# Sequence edits to a minibinder against a CheB-type methylesterase domain

The target is the CheB-type methylesterase domain of protein-glutamate methylesterase/protein-glutamine glutaminase 2 from Burkholderia thailandensis.

Target sequence: ATRLSRVIAIGASTGGTEALRTVLQDMSGTPPPILICQHMPEGFTASFAARLDAICGIRVKEAEQGEPLHYGCAYVAPGHSHLSLAATGRLYVCRLEASPPVNRHRPSVDVLFDSVARLAGKRALGAILTGMGKDGAAGLLRMRASGARTFAQDEPSCVVFGMPKEAIAMGAVDEILPLARMGARLSEALQ

Starting binder sequence: SFREELRERFERFARERAERNGGKSLEDILREFLRRYANDDDDDDDDIFFIALDLYDEFAELLAQ

This is the structural model for those sequences.
Amino acid sequence: ATRLSRVIAIGASTGGTEALRTVLQDMSGTPPPILICQHMPEGFTASFAARLDAICGIRVKEAEQGEPLHYGCAYVAPGHSHLSLAATGRLYVCRLEASPPVNRHRPSVDVLFDSVARLAGKRALGAILTGMGKDGAAGLLRMRASGARTFAQDEPSCVVFGMPKEAIAMGAVDEILPLARMGARLSEALQ
Amino acid sequence: SFREELRERFERFARERAERNGGKSLEDILREFLRRYANDDDDDDDDIFFIALDLYDEFAELLAQ
């Protein structure tokens, strides 16, 4: 990976594990690195990533501190830390911080999205999926303001239309889509 | 529906554990549920795994309100 790499950031909460499975199963080949924050109990993020890895056409793993980002791989925030995009020299890397919860969550979607807005700007895509609350809405707005293309899951396909609703209300969202079309659309937006 | 059936199964499983063990955490109950019902290598077990995690998250959010 280089500083000119594209990156995809995805946030989800209530209903998000099925939503993320749907999105990631529609992705194949070697998409840009995907950074994922799913609100989830601490002890389950490794199992979640491993199960996705077994059924998806791309590599999925729990993020490790300082590891470089690779095309064709998705990185799931571990339940004990915030995940951020960071840079070491010319490489994007994962950064994990055990700082306090943000918006009552650790990992927080806002922490992830803010880091991507700062470092990737127009090279990023951001997607906010089903979930209760507002975590990620403000961060998605900052991604959009930095030049990223932004997407939200539509109300009919959400288990809980909370986080996408807040993002839409803030003006954070370029496109609103049903879940079933999200993966294909993200792939198209990279072309 | 399968999701409704699984919800009823999870709720019953969780209630039994809470009564028997003096209030096991919902996280521990989910871990036990997954071990029992989602440990095989077929497609249905994958669906159970993801749905159960979402059911847990739904209940945990409701309890936090």

All structures and effects on binding are computational predictions, not measurements.

## Trial 1: D43E+L53G+A64E

The likely effect of D43E+L53G+A64E is that binding gets weaker. In the starting design, binder L53 in helix 3 rests against target T17, F44 and F48, while binder D43 and A64 make no lasting contact. The variant cannot be placed reliably on the target. Glycine removes a hydrophobic side chain and tends to destabilize helices, making L53G a plausible cause, though it is not tested alone. The starting design remains the parent sequence.

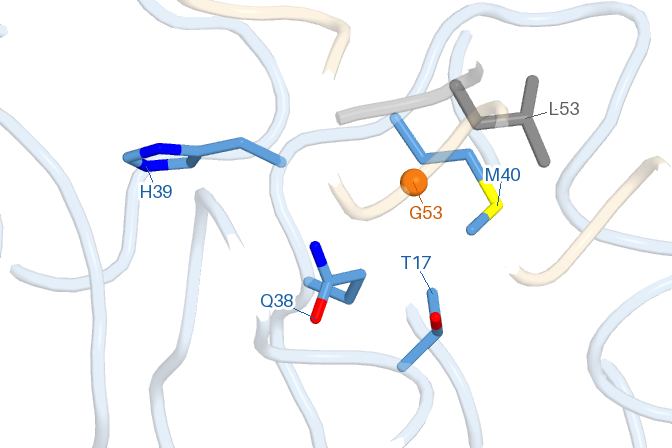
L53G near target T17, Q38, H39 and M40, with the old binder overlaid on the new pose, the old side chain in gray, the new residue in orange and target residues in blue. The close-ups each come from a single predicted structure, whose polar contacts are dashed; the description keeps to bonds found in a majority of the models.

## Trial 2: R31I+D47E+F49E

What R31I+D47E+F49E produces is weaker predicted binding. In the parent sequence, binder R31 lies against target F44, binder D47 forms a salt bridge with target R21, and binder F49 covers target S47, F48 and R51. No dependable binding arrangement emerges for the variant. Replacing an aromatic ring with a carboxylate beside target F48 may be costly, but the edits cannot be separated. None is kept.

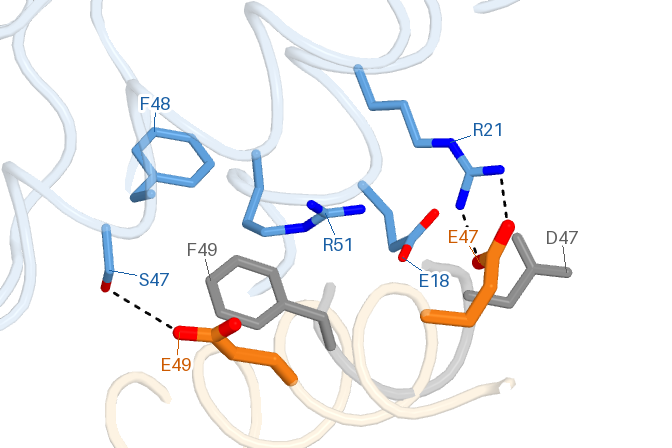
F49E and D47E with target E18, R21, S47, F48 and R51.

## Trial 3: D57L

The D57L variant is predicted to bind the target better. Binder D57, in helix 3, hydrogen-bonds to the side chain and backbone of target T14. Leucine gives up these bonds and only grazes target S13, T14, T17 and Q38 through P41. One interpretation is that shielding a carboxylate from water between these loops costs more than its hydrogen bonds return. D57L enters the parent sequence.

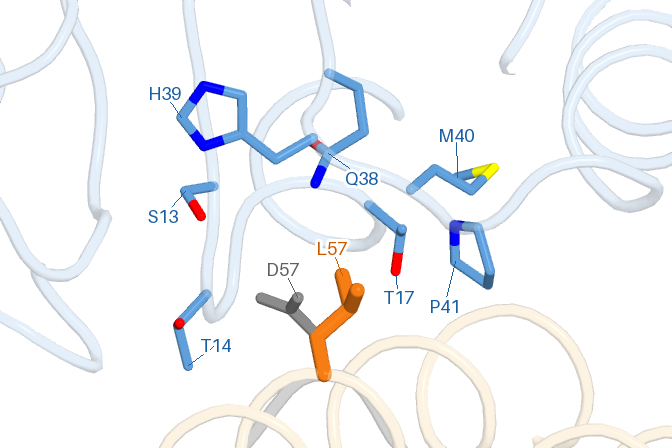
D57L among target S13, T14, T17 and Q38 through P41.

## Trial 4: L57H

L57H is expected to weaken binding. Where leucine makes only light contact, histidine hydrogen-bonds to target S13 and T14 and presses against them and target H39. Elsewhere, binder R31 loses its contact with target F44. The added hydrogen bonds bring no net benefit, perhaps because a rigid ring fits this site less easily. The parent sequence keeps L57.

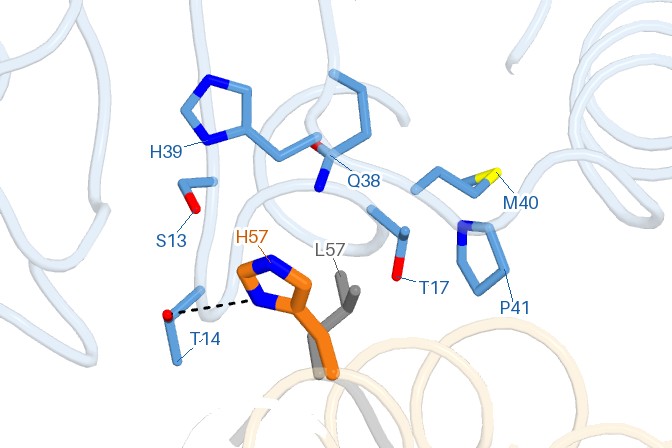
L57H with nearby target residues, including S13, T14 and H39.

## Trial 5: L57Q

What L57Q produces is essentially unaltered predicted binding. Glutamine replaces leucine's glancing contacts with packing against target T14 and a hydrogen bond to the backbone of target H39. Binder D46, D54 and E61 gain contacts with target I55, E18 and T14, respectively, while binder F50 loses its packing against target T17. A flexible, neutral polar side chain thus appears acceptable here, without offering an advantage. L57 stays.

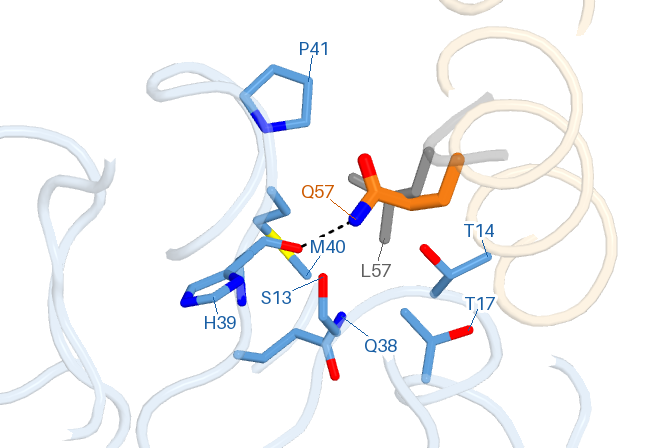
L57Q with nearby target residues, including T14, T17 and H39.

## Trial 6: E27L+L34Y+D40W

The E27L+L34Y+D40W variant is predicted to bind the target worse. In helix 2 of the parent sequence, E27 meets target P41 and F44, and L34 also meets target F44. Binder loop residue D40 just reaches target R51. The variant's position on the target is uncertain, so its contacts cannot explain the result, although crowding by the larger aromatic side chains is possible. The edits are discarded.

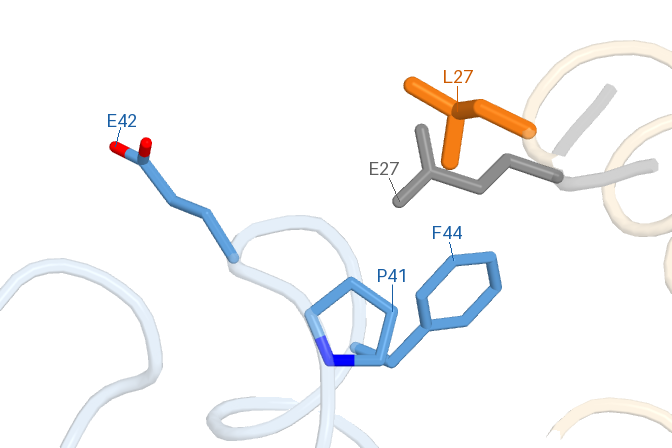
E27L beside target P41, E42 and F44.

## Trial 7: D40E+D46E+D54K

The likely effect of D40E+D46E+D54K is that binding gets much weaker. In the parent sequence, D40 brushes target R51 and D46 forms a salt bridge with it. Binder D54 hydrogen-bonds to the backbone of target G16, T17 and E18 and to the T17 side chain. These residues begin a target helix, where exposed backbone NH groups suit a carboxylate. Lysine cannot accept such bonds, which may explain why no reliable complex is predicted, though the other edits could contribute. The parent sequence is unchanged.

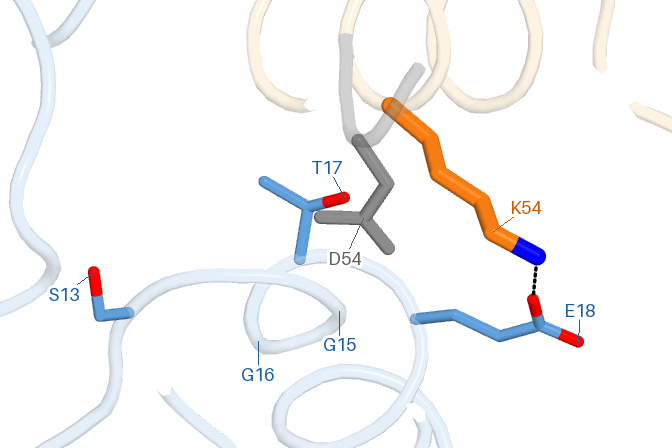
D54K with target S13, G15, G16, T17 and E18.

## Trial 8: D28E

D28E leaves modelled binding about the same. Neither side chain at this helix 2 position holds a contact with the target, and the charge is preserved. Binder R31 loses its contact with target F44, at no evident cost. The edit is not carried forward.

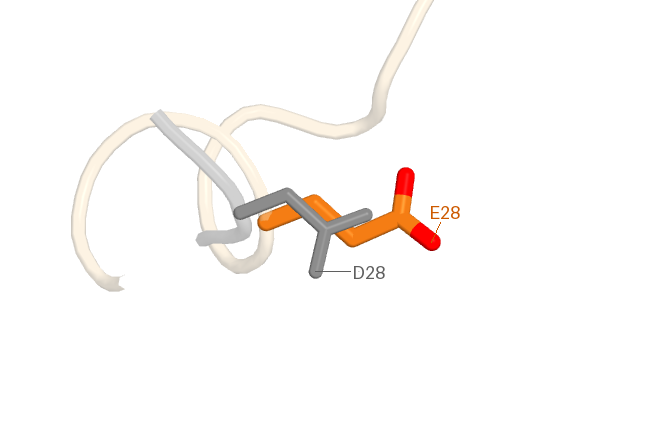
D28E, with no target residue close enough to be drawn.

## Trial 9: L57R

The L57R variant is expected to bind the target better. Arginine settles against target T14 and H39, which leucine only skims. No salt bridge appears, so the gain may come from reach and flexibility. That reading fits the whole series, in which short, acidic aspartate and rigid histidine trail leucine and glutamine, and arginine leads. R57 joins the parent sequence.

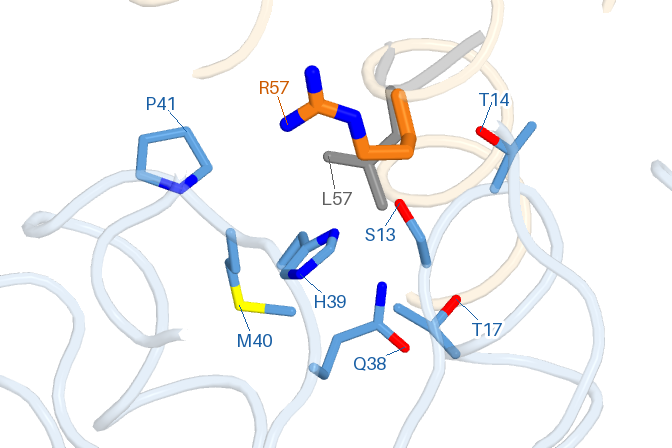
L57R among target S13, T14, T17 and Q38 through P41.

## Trial 10: A38V

The likely effect of A38V is that binding gets neither stronger nor weaker. The backbone of binder loop residue A38 hydrogen-bonds to target R51, whereas valine retains only marginal contact. Packing of binder F50 against target T17 and of binder R57 against target H39 also lapses. These losses appear tolerable, but the edit is not adopted.

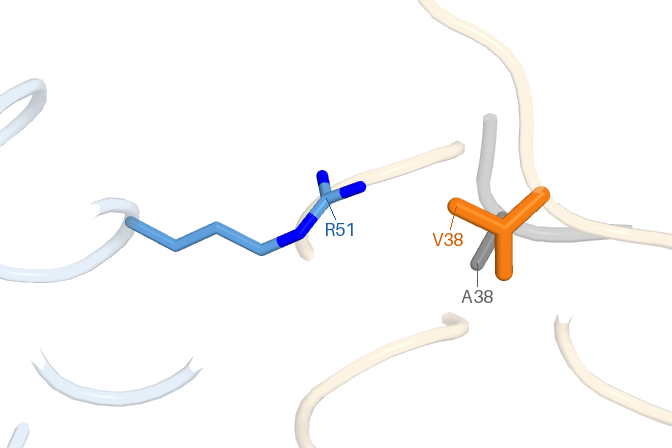
A38V beside target R51.

## Trial 11: I51N+L53Y+D54L

What I51N+L53Y+D54L produces is far weaker predicted binding. In helix 3 of the parent sequence, I51 contacts target E18, L53 fits against target T17, F44 and F48, and D54 caps the target helix beginning at G16. The variant has no trustworthy placement. Leucine cannot supply the capping hydrogen bonds, and tyrosine may be too large for position 53. As in trial 7, a large loss accompanies removal of binder D54, without isolating its role. None of the edits is retained.

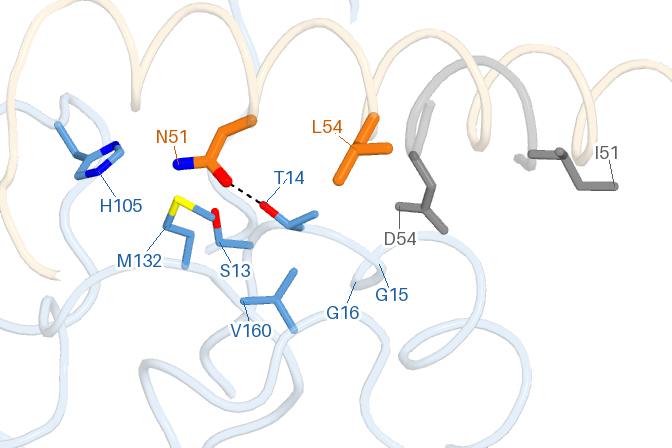
D54L and I51N with target S13 through G16, H105, M132 and V160.

## Trial 12: D45A

The D45A variant is predicted to bind the target better. Binder D45, near the start of helix 3, has no persistent target contact, and alanine only lightly meets target R51. Binder L53 exchanges its contact with target F48 for one with target M40. These changes do not clearly explain the gain. Alanine may stabilize the helix or ease repulsion within the binder's run of aspartates. D45A is carried forward.

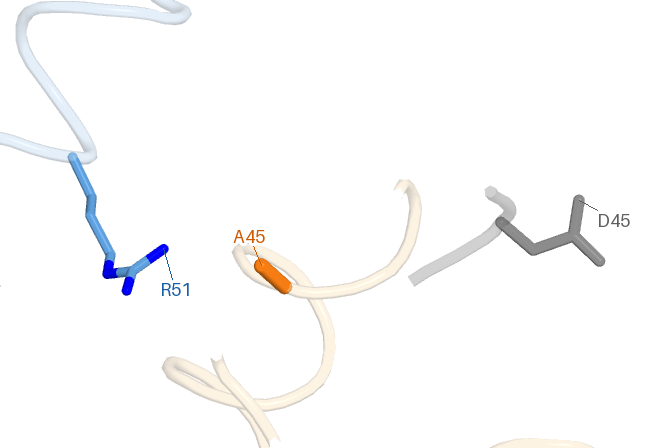
D45A near target R51, with the old binder overlaid on the new pose.

## Trial 13: D42N+E61D+L62E

D42N+E61D+L62E is expected to strengthen binding. In helix 3, binder E61 lies against target M132, and the shorter D61 keeps that contact while adding a hydrogen bond to target T14. Binder positions 42, in the loop, and 62, in helix 3, have no stable contact before or after. The new bond is a plausible contributor, but the gain belongs to the combination. All three edits enter the parent sequence.

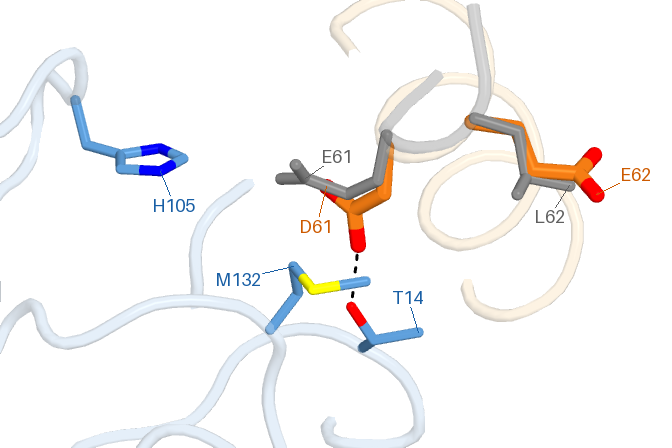
E61D and L62E with target T14, H105 and M132.

## Trial 14: Y56L

What Y56L produces is little change in computed binding. Binder Y56, in helix 3, rests on target P41, and leucine reaches both P41 and F44. Binder R3 gains contact with target V159. In exchange, binder L34 loses target F44, binder L53 loses target T17, and binder D54 loses its hydrogen bond to the T17 backbone. The gains and losses may offset each other. The parent sequence keeps Y56.

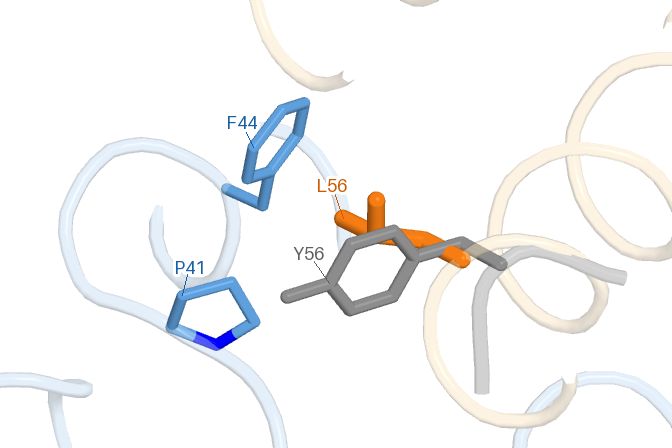
Y56L beside target P41 and F44.

## Trial 15: F2L+A38V+D54S

The F2L+A38V+D54S variant is predicted to bind the target worse. Binder position 2, in helix 1, has no lasting contact in either form, and A38V again removes the backbone bond to target R51. Binder S54 hydrogen-bonds to target E18 and the G15 backbone, but does not reproduce aspartate's helix cap. New contacts from binder R3, D40 and D46 to target V159, R51 and I55, respectively, do not compensate. Since A38V alone is neutral in trial 10, D54S is the likeliest cause, although F2L could affect the binder's fold. The edits are dropped.

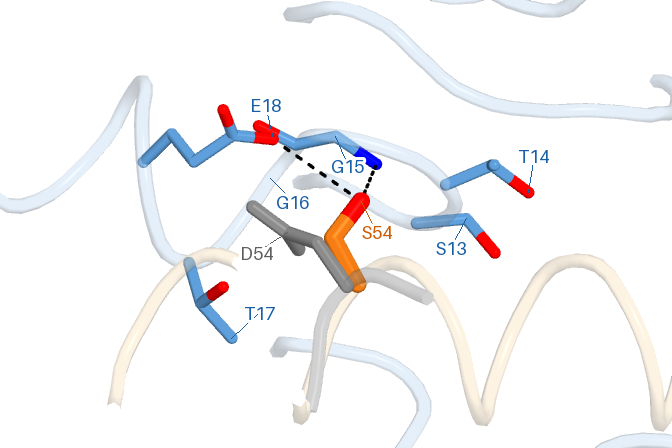
D54S with target S13 through E18.

## Trial 16: E8R+R20E+A38V

The likely effect of E8R+R20E+A38V is that binding gets stronger. Binder positions 8, in helix 1, and 20, in a loop, have no sustained target contact before or after their charge reversals. With valine at binder position 38, the backbone bond to target R51 is lost, while binder D40 gains a salt bridge to that arginine. Binder E27 loses contact with target F44. The contacts do not settle the cause, since A38V alone is neutral in an earlier parent sequence and the same salt bridge appears in trial 15. The charge reversals may act within the binder. All three edits are kept.

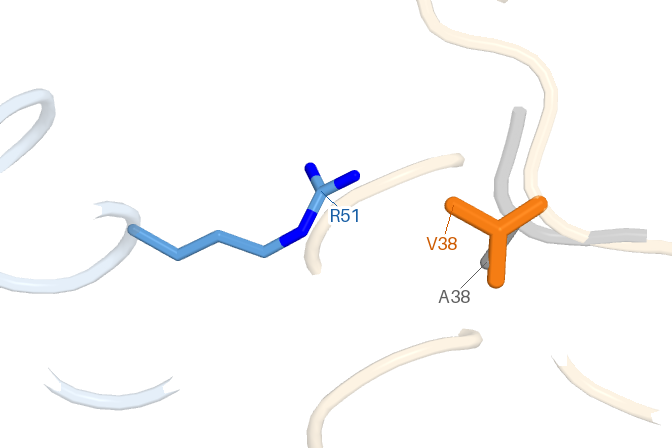
A38V next to target R51.

## Final design and target preferences

The best design comes from trial 16 and carries E8R+R20E+A38V+D42N+D45A+D57R+E61D+L62E relative to the start. It is predicted to bind far better than the starting design, and its interface is modelled with confidence.

Final binder sequence: SFREELRRRFERFARERAEENGGKSLEDILREFLRRYVNDDNDDADDIFFIALDLYREFADELAQ

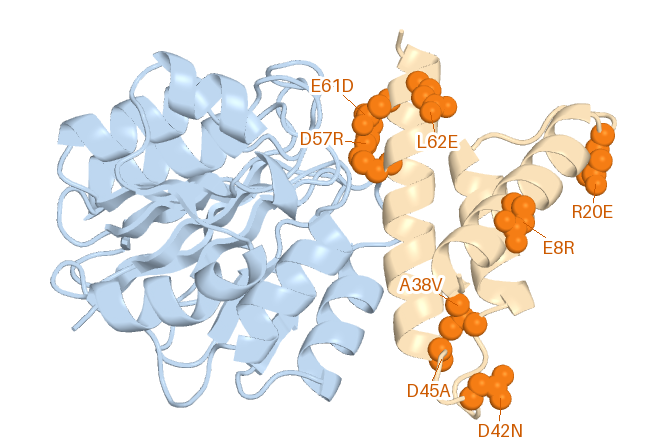
The final complex, with the target in pale blue, the binder in pale orange and side chains that differ from the start as orange spheres.

The predictions favor an interface carried by binder helix 3. Its hydrophobic F49, F50 and L53 together cover target F44, F48, L52 and I55, supported by helix 2 residues L30 and L34 against target F44. Aspartate at binder position 54 caps the target helix at G16 through E18. Around this core, complementary charges pair binder D40 and D46 with target R51, binder D47 with target R21, and binder R3 with target E18.

Among individually tested edits, the predictions favor a long, flexible arginine at binder position 57, beside target T14 and H39, and alanine over aspartate at position 45. Position 56 accepts tyrosine or leucine, and aspartate at 61 is favored as part of a combination. They disfavor aspartate or histidine at 57, despite the hydrogen bonds these form. On the evidence of combined edits only, they also argue against replacing binder D54, removing the hydrophobic side chains at 49 or 53, and placing bulky aromatics at 34 and 40.